# Binder design problems: an integron gene cassette protein

The target is a bacterial integron gene cassette protein: MGWLWNETHHLFDVDDGSFPEICICGLSADQVSSAYSFIRKIADFVVGGPRFFNCETNCEMGLDEVENAARLVCEKKANPFHFMTRSLRYADGRVNELGVFILDNAVALDYEKGPIWGEREIETLLHIILHIKSTSPQAFLRFEETVRDCDRQTIENAISRLATT

The starting minibinder is: MLSRAQLLKLMLNLFRDFMVENKGYDSKEDRREIFEIFYEHQSEIRDLIDVLLEIRDEEEIIEIIYEFFEELLANQ

Folding the sequences together gives this model.
């Protein structure tokens, strides 16, 4: 276990019953749409049958019934929606489960804390976040109000360090 | 005032807690089923969110959500 584990593991590996959320904010419609497609591509499957509300058709639809449901959210043609993914593979790592909220200017990722989070899983998640964030110089991370400033800085520093290595 | 997205996130989190605490869904396989059940009821959830958008008191919102889950699953 290296520097990443030593600095960040307390934010991931201790099951306290919470589902922390990291929001990647300041994204354009194209960047939200691309982030959605990226996540769908790297995930082996989507859990259950999540649906989104299409405001133009006034009906709920499955995610695969349109070319890009996130695009519709950004165009104000659909409500924000959530979906859960499993077995995300990126670079040489894997994340077991990741919840995804699609907003009109942001993508928020949520995870369940617990012992499944090793250094490789943490690194993979941070690389996913970095990939999405790096599409825009305007992008920034937002954390839940209960997250301490030192913990926010820890994640920011880890991502910055990964970006330069 | 919570936004639609914030209310959806709140409902999802509370649904996970409700299913674990009241229905014994506490394994990883049960978690998949929790999401499947939640997504099955998205229209009822959306209708409730429309009501909750007009409520400012978060404790009242949480109470209404738990009452909704009890009623929703009582008919299962």
């Amino acid at each position: 276990m290296g520097w990443l584990w030593n600095e960040t593991h307390h934010l991931f590996d201790v099951d306290d019953g919470s589902f922390p959320e990291i929001c990647i904010c300041g994204l354009s419609a194209d960047q939200v749409s691309s982030a959605y497609s990226f996540i769908r591509k790297i995930a082996d499957f989507v859990v259950g049958g999540p649906r989104f509300f299409n405001c133009e058709t006034n009906c709920e639809m499955g995610l695969d019934e349109v070319e890009n449901a996130a695009r519709l959210v950004c165009e104000k043609k659909a409500n924000p929606f959530h979906f859960m993914t499993r077995s995300l593979r990126y670079a040489d790592g894997r994340v077991n489960e990741l919840g995804v909220f699609i907003l009109d200017n942001a993508v928020a990722l949520d995870y369940e804390k617990g012992p499944i989070w090793g250094e490789r899983e943490i690194e993979t998640l941070l690389h996913i976040i970095l990939h999405i964030k790096s599409t825009s110089p305007q992008a920034f991370l937002r954390f839940e109000e209960t997250v301490r400033d030192c913990d926010r800085q820890t994640i920011e520093n880890a991502i910055s360090r990964l970006a330069t290595t | 005032m919570l936004s639609r997205a914030q209310l959806l996130k709140l409902m999802l989190n509370l649904f996970r807690d409700f299913m674990v605490e009241n229905k014994g869904y506490d394994s990883k396989e049960d978690r998949r089923e929790i999401f499947e059940i939640f997504y099955e009821h998205q229209s009822e959830i959306r209708d409730l969110i429309d009501v909750l958008l007009e409520i400012r008191d978060e404790e009242e919102i949480i109470e209404i959500i738990y009452e909704f889950f009890e009623e929703l699953l009582a008919n299962q």

All structures and binding effects described here are computed predictions, not measurements.

## Helix 1 and the loop before it

Problem: Is the R16N variant predicted to be a poorer binder than the starting design?

Solution: Yes, a far poorer one. Binder R16, in helix 1, rests against target F19 and forms a salt bridge with target D110. Short, neutral asparagine probably cannot fill either role, though the variant has no reliable bound structure to confirm this. The starting design remains the incumbent, the best design so far.

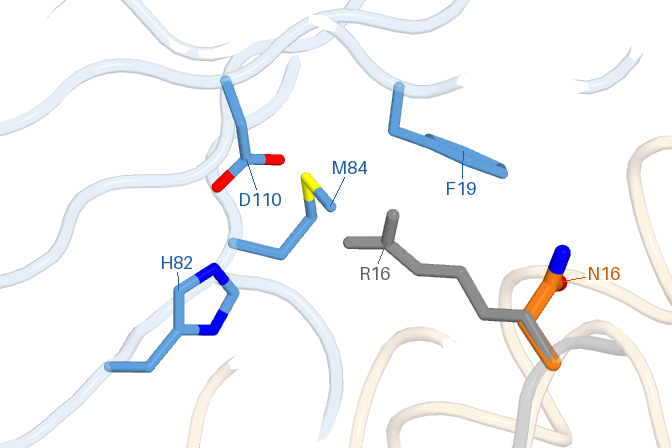
R16N is laid onto the earlier design's pose, with the old side chain gray, the new one orange, and target F19, H82, M84 and D110 blue. These views use one predicted model apiece and draw its polar contacts as dashes; the text follows the consensus of the predictions, so the two can differ.

Problem: What does S3D do to the predicted strength of the complex?

Solution: It strengthens it. Neither residue at this binder loop position touches the target steadily, so direct contacts do not explain the gain. Elsewhere, binder S27 meets target F19, while binder R31 reaches target M84 and switches its salt bridge from target E112 to D110. S3D is carried forward.

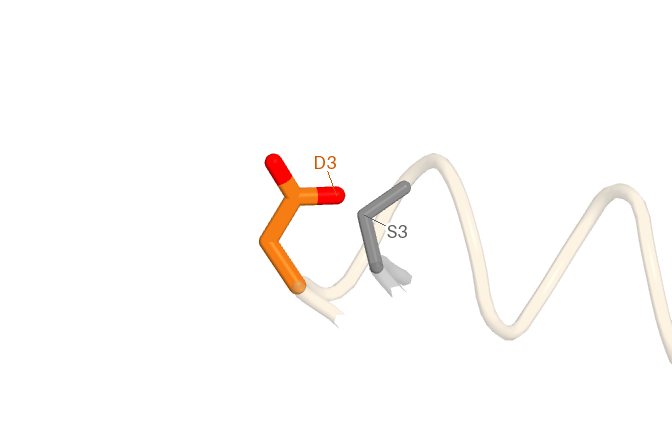
S3D is shown with no target residue close enough to draw.

## Helix 2 along the target's strands

Problem: Would Q42V be expected to disrupt binding?

Solution: Yes, severely. Binder Q42, in helix 2, lies against target R51 and hydrogen-bonds to its backbone. The variant cannot be placed with confidence, plausibly because valine lacks glutamine's reach and polar tip and is less suited to a helix.

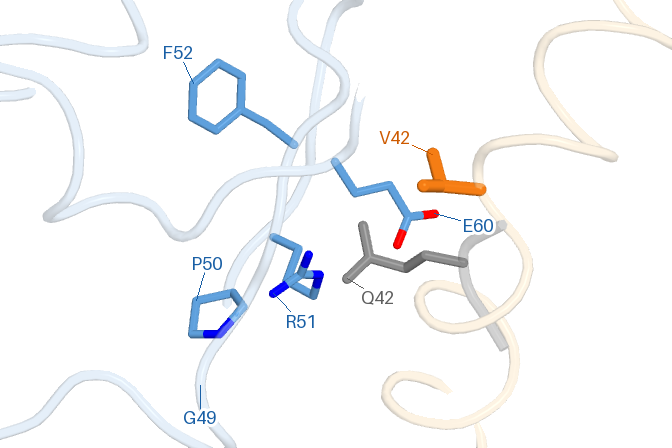
Q42V appears beside target G49, P50, R51, F52 and E60.

Problem: Is the S43Y variant modelled as a poorer binder than the incumbent?

Solution: Yes, much poorer. Binder S43, in helix 2, hydrogen-bonds through its backbone to target E60, whereas the variant finds no dependable position on the target. Tyrosine has the same backbone, so its bulky ring may be what prevents a close approach.

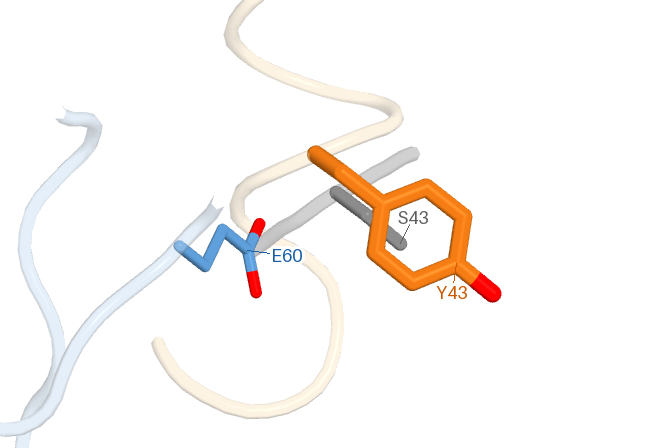
S43Y appears beside target E60.

Problem: What do R32D and F35Y together do to the computed strength of the complex?

Solution: They strengthen it greatly. In helix 2, binder R32 touches target V47 and R86, placing positive charge beside positive charge. D32 keeps the V47 contact and forms a salt bridge with R86, although it sits near the negative target E97. Binder Y35 packs against target H82 and M84 just as F35 does.

Turning repulsion into attraction is a likely explanation, but neither mutation is tested alone, so the credit belongs to the pair. Both join the incumbent.

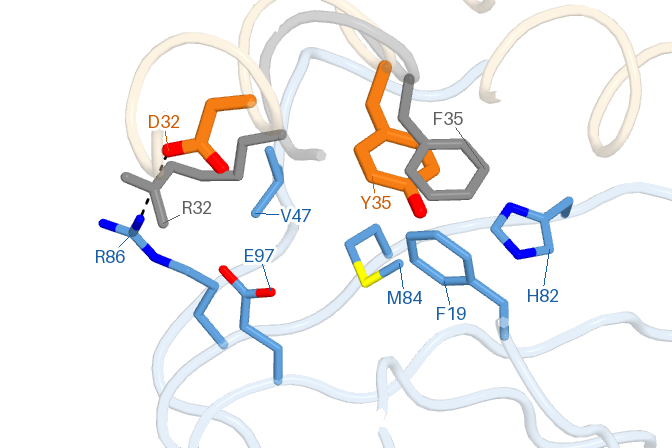
R32D and F35Y are shown with target F19, V47, H82, M84, R86 and E97.

## Both helices around target H82 and F101

Problem: Would L8F with E36Q disrupt predicted binding?

Solution: Yes, badly. In helix 1, binder L8 nestles against target F81 and F101, while F8 meets target H82 and F101. Binder R4, A5 and L12 lose their respective contacts with target N79, P80 and H82, suggesting that the larger ring displaces the helix. In helix 2, Q36 only grazes target G48, where E36 packs, so either mutation could be responsible.

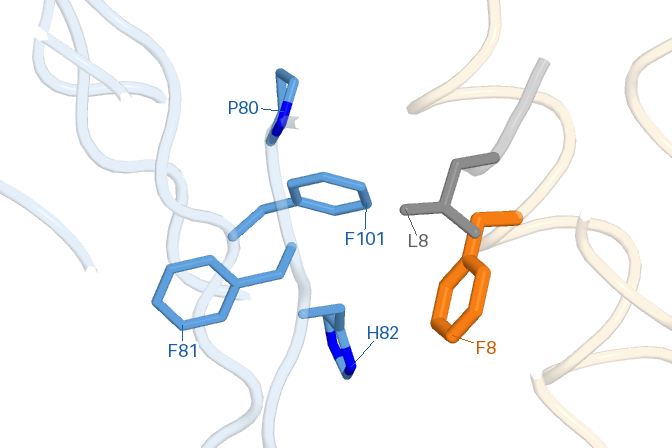
L8F is shown among target P80, F81, H82 and F101.

Problem: Is the Y35V variant expected to bind more poorly than the incumbent?

Solution: Yes, far more poorly. Binder Y35 spans target H82 and M84, but valine reaches only M84. Binder D32 also loses target V47, and binder Y39 loses target G49. A broad aromatic ring seems to fill this space and help seat its neighbours.

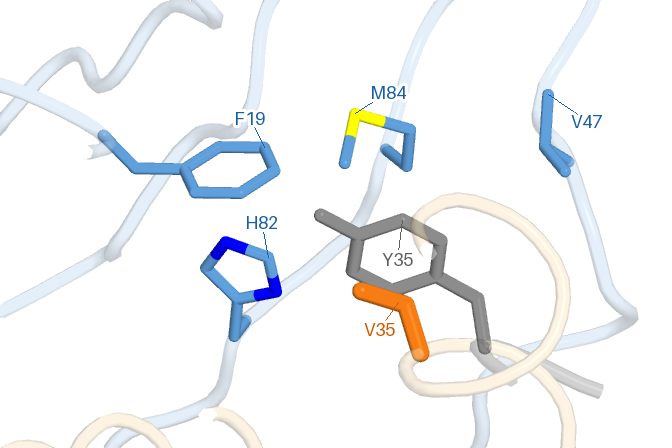
Y35V is shown with target F19, V47, H82 and M84.

Problem: What do K9M and S43N do to the modelled strength of the complex?

Solution: They weaken it sharply. Binder K9, in helix 1, lies against target E21 and F101 and pairs its charge with E21. Methionine retains only the packing against E21. Binder N43 engages target E60 more closely than S43 now does, with packing and a backbone hydrogen bond, but binder R46 loses its salt bridge to E60. Removing the lysine's charge is a plausible cause, though the two effects cannot be separated.

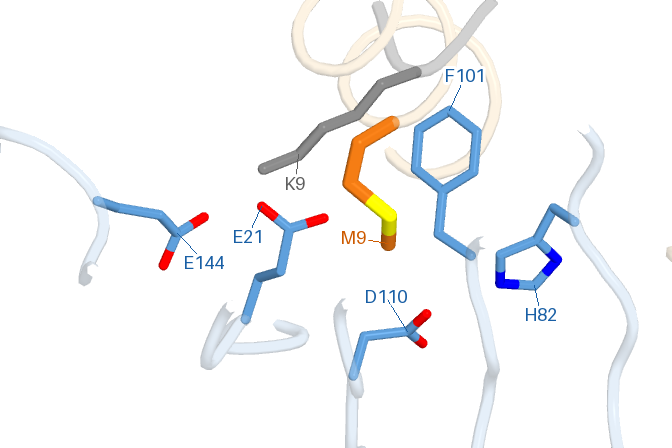
K9M appears with target E21, H82, F101, D110 and E144.

Problem: Would Y39R be predicted to disrupt binding?

Solution: Yes, drastically. Binder Y39, in helix 2, fits against the target's G48, G49 and P50 loop and its strand residues H82 and F83. It also hydrogen-bonds to target H82 and the backbone of target M84. Arginine yields no trustworthy complex, probably because a flexible, charged chain cannot replace a rigid ring with a precisely placed hydroxyl.

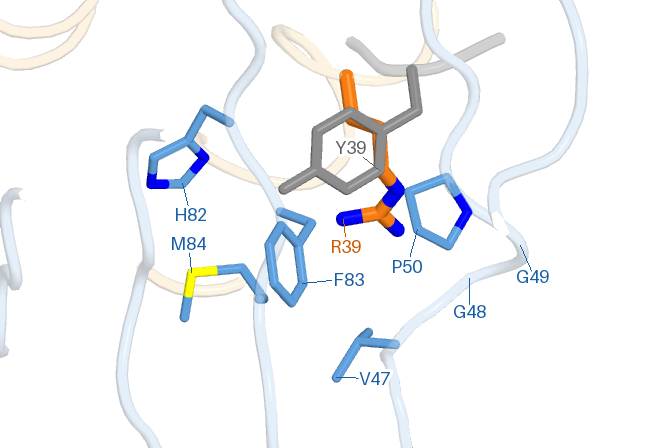
Y39R is shown among target V47, G48, G49, P50, H82, F83 and M84.

## Helix 2 near target F53 and E60

Problem: Is the R46A variant a poorer predicted binder than the incumbent?

Solution: No, it is a better one. Binder R46 touches target F53 and forms a salt bridge with target E60, while alanine keeps only F53. Elsewhere, binder R4, A5 and Q42 gain contacts with target P80, L103 and R51, respectively. A small, helix-friendly residue may let the binder settle better, outweighing the lost bridge. R46A is carried forward.

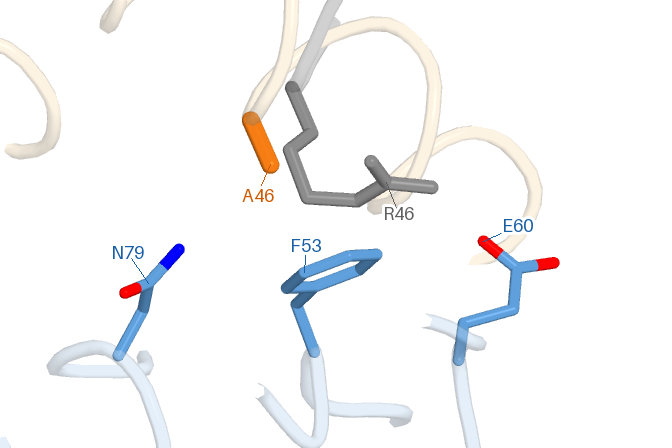
R46A appears with target F53, E60 and N79.

Problem: What does Q42L do to the expected strength of the complex?

Solution: It weakens it. Binder Q42 now contacts target R51, F52 and E60, and its backbone hydrogen-bonds to E60. Leucine keeps R51 and F52 but loses E60, and binder S43 loses its packing against target F53 and its bond to E60's backbone. Hydrophobic bulk apparently replaces only part of what glutamine offers.

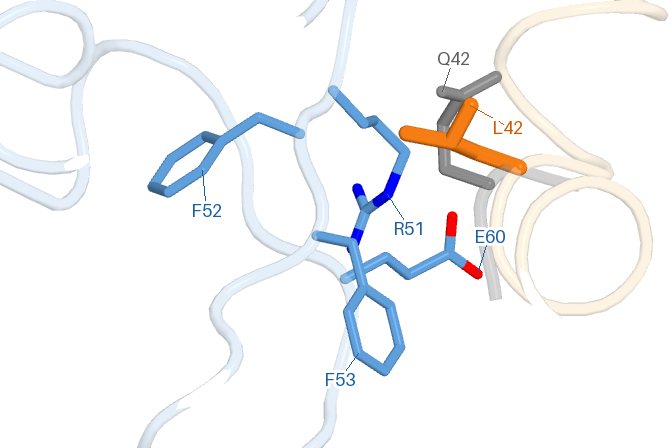
Q42L is shown beside target R51, F52, F53 and E60.

## The target's acidic patch and P80 loop

Problem: Would R31K disrupt modelled binding?

Solution: No, binding looks undisturbed. Binder R31, in helix 2, forms a salt bridge with target E112, and lysine pairs with target E97 as well. The added partner brings no clear benefit, suggesting that either positive side chain serves. The incumbent keeps R31.

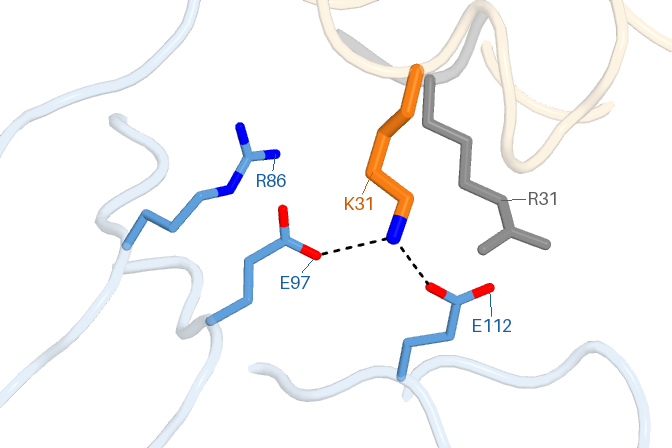
R31K appears with target R86, E97 and E112.

Problem: Is the variant with R31N and Y35F computed to be a poorer binder than the incumbent?

Solution: Yes, far poorer. In the incumbent, binder R31 pairs with target E112 and binder Y35 rests on target M84, but the variant has no convincing bound arrangement. Earlier designs dock with F35, which makes the lost charge the likelier culprit, although removing the hydroxyl may also matter.

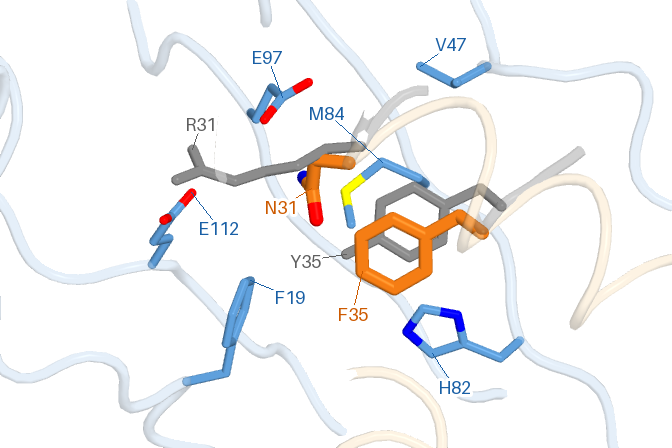
R31N and Y35F are shown with target F19, V47, H82, M84, E97 and E112.

Problem: What does L8H do to the predicted strength of the complex?

Solution: It weakens it. Like binder L8, histidine touches target F101, but it exchanges packing against target F81 for a hydrogen bond to the backbone of target P80. On this greasy surface, a polar bond seems inadequate compensation for leucine's fit.

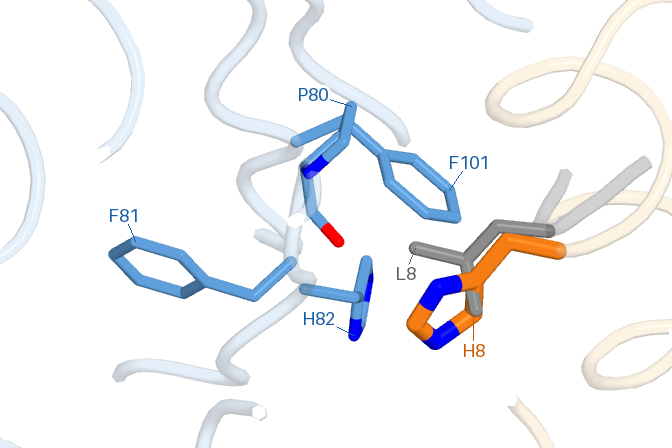
L8H is shown among target P80, F81, H82 and F101.

Problem: Would R4K with R31K be expected to disrupt binding?

Solution: No, the pair enhances predicted binding. In helix 1, binder R4 leans on target N79 and P80, while K4 keeps P80 and hydrogen-bonds to N79. Binder K31 retains the bridge to target E112 and adds packing and a bridge with target E97. Binder K28 gains a salt bridge to target D15, although binder R16 loses its own to target D110.

Since R31K alone changes little, the gain probably comes from R4K or from the combination. Both mutations enter the incumbent.

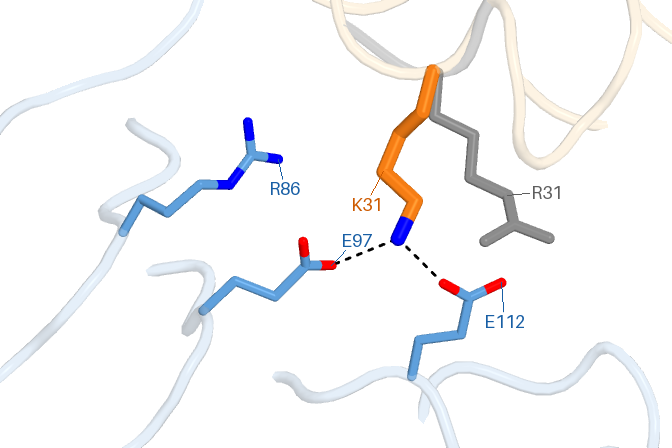
R31K is shown beside target R86, E97 and E112.

## The binder's connecting loop and flanking helices

Problem: Is the variant with K28F and Q42V predicted to bind more poorly than the incumbent?

Solution: Yes, much more poorly. Binder K28, in the loop, forms salt bridges with target D15 and E112, whereas phenylalanine finds no lasting contact. Binder V42 still touches target E60 but lacks glutamine's backbone bond to it and the contacts with target R51 and F52. Q42V alone is very damaging in an earlier design, so it could account for much of this loss.

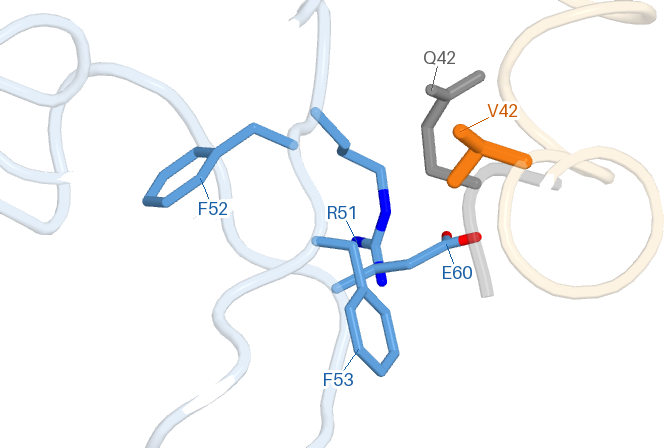
Q42V appears with target R51, F52, F53 and E60.

Problem: What do L12A and H41V do to the computed strength of the complex?

Solution: They weaken it greatly. Binder L12, in helix 1, spans target H82 and F101, while alanine reaches only F101. Binder position 41, in helix 2, merely brushes target E60 with either residue. Contacts also disappear between binder A5, K28 and Y39 and target P80, E112 and G48, respectively. A gap left by leucine may loosen the interface, though valine could also unsettle helix 2.

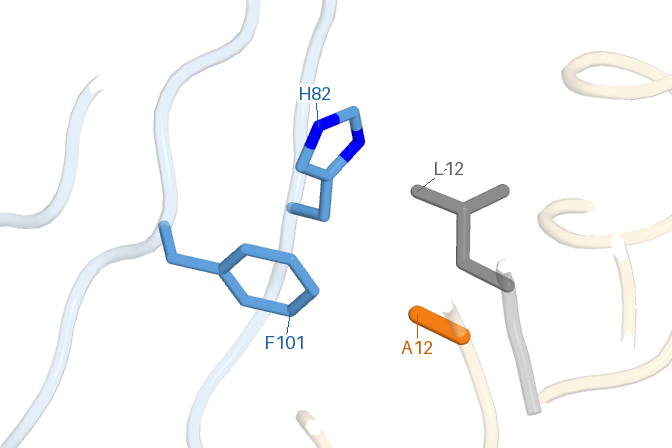
L12A is shown with target H82 and F101.

Problem: Would K28N disrupt predicted binding?

Solution: No, it looks about the same. Binder N28 gives up lysine's salt bridges to target D15 and E112 and only skims E112, while binder R16 regains its bridge to target D110. That may compensate, or the loop's bridges may simply be worth little. The incumbent keeps K28.

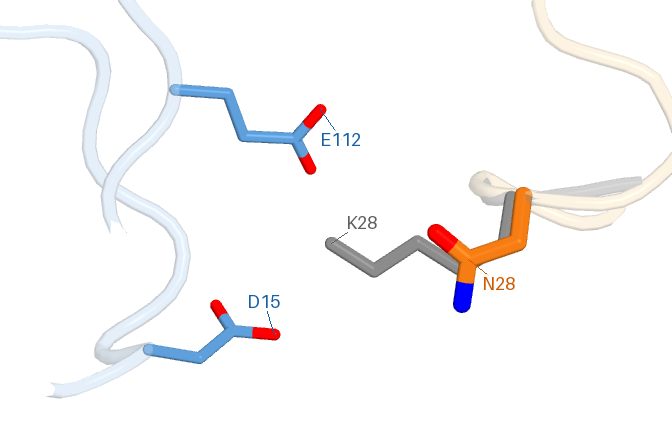
K28N appears beside target D15 and E112.

## The interface as a whole

The best design overall is: MLDKAQLLKLMLNLFRDFMVENKGYDSKEDKDEIYEIFYEHQSEIADLIDVLLEIRDEEEIIEIIYEFFEELLANQ

It carries S3D, R4K, R31K, R32D, F35Y and R46A. Its interface is confidently modelled, and it is predicted to bind far better than the starting design.

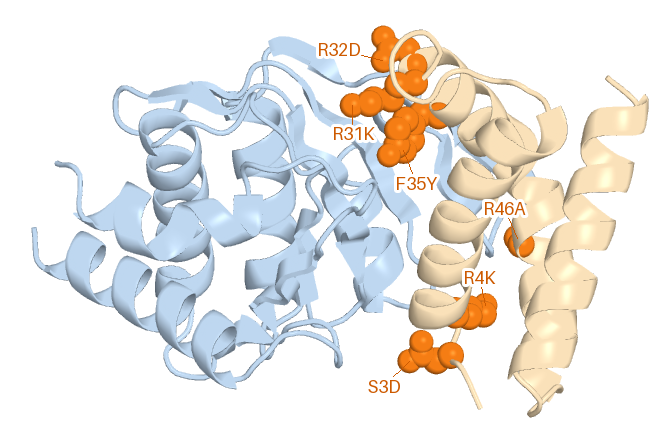
The whole final complex is shown with the target pale blue, the binder pale orange, and side chains that differ from the start as orange spheres.

On binder helix 2, the predictions favor tyrosine at 39, packed and hydrogen-bonded between the target's G48 to P50 loop and its H82 to M84 strand, with an aromatic ring nearby at 35. Toward target R51, F53 and E60, they favor glutamine at binder position 42 and small residues at 43 and 46. On helix 1, they favor leucines at 8 and 12 against the target's F81, H82 and F101 surface, arginine at 16 against target F19, and probably lysine at 9 opposite target E21. The evidence for 9 and 12 comes only from paired mutations.

The favored charges complement the target's: positive at binder position 31, near target E97 and E112, and negative at 32, facing target R86. Aspartate at binder position 3 helps without steady contact, and lysine at 4 helps at least alongside K31. Not every salt bridge matters, since those from binder positions 28 and 46 can go without predicted cost.

The predictions disfavor shrinking binder positions 16 or 35, or placing histidine at 8, arginine at 39, valine or leucine at 42, or a bulky ring at 43.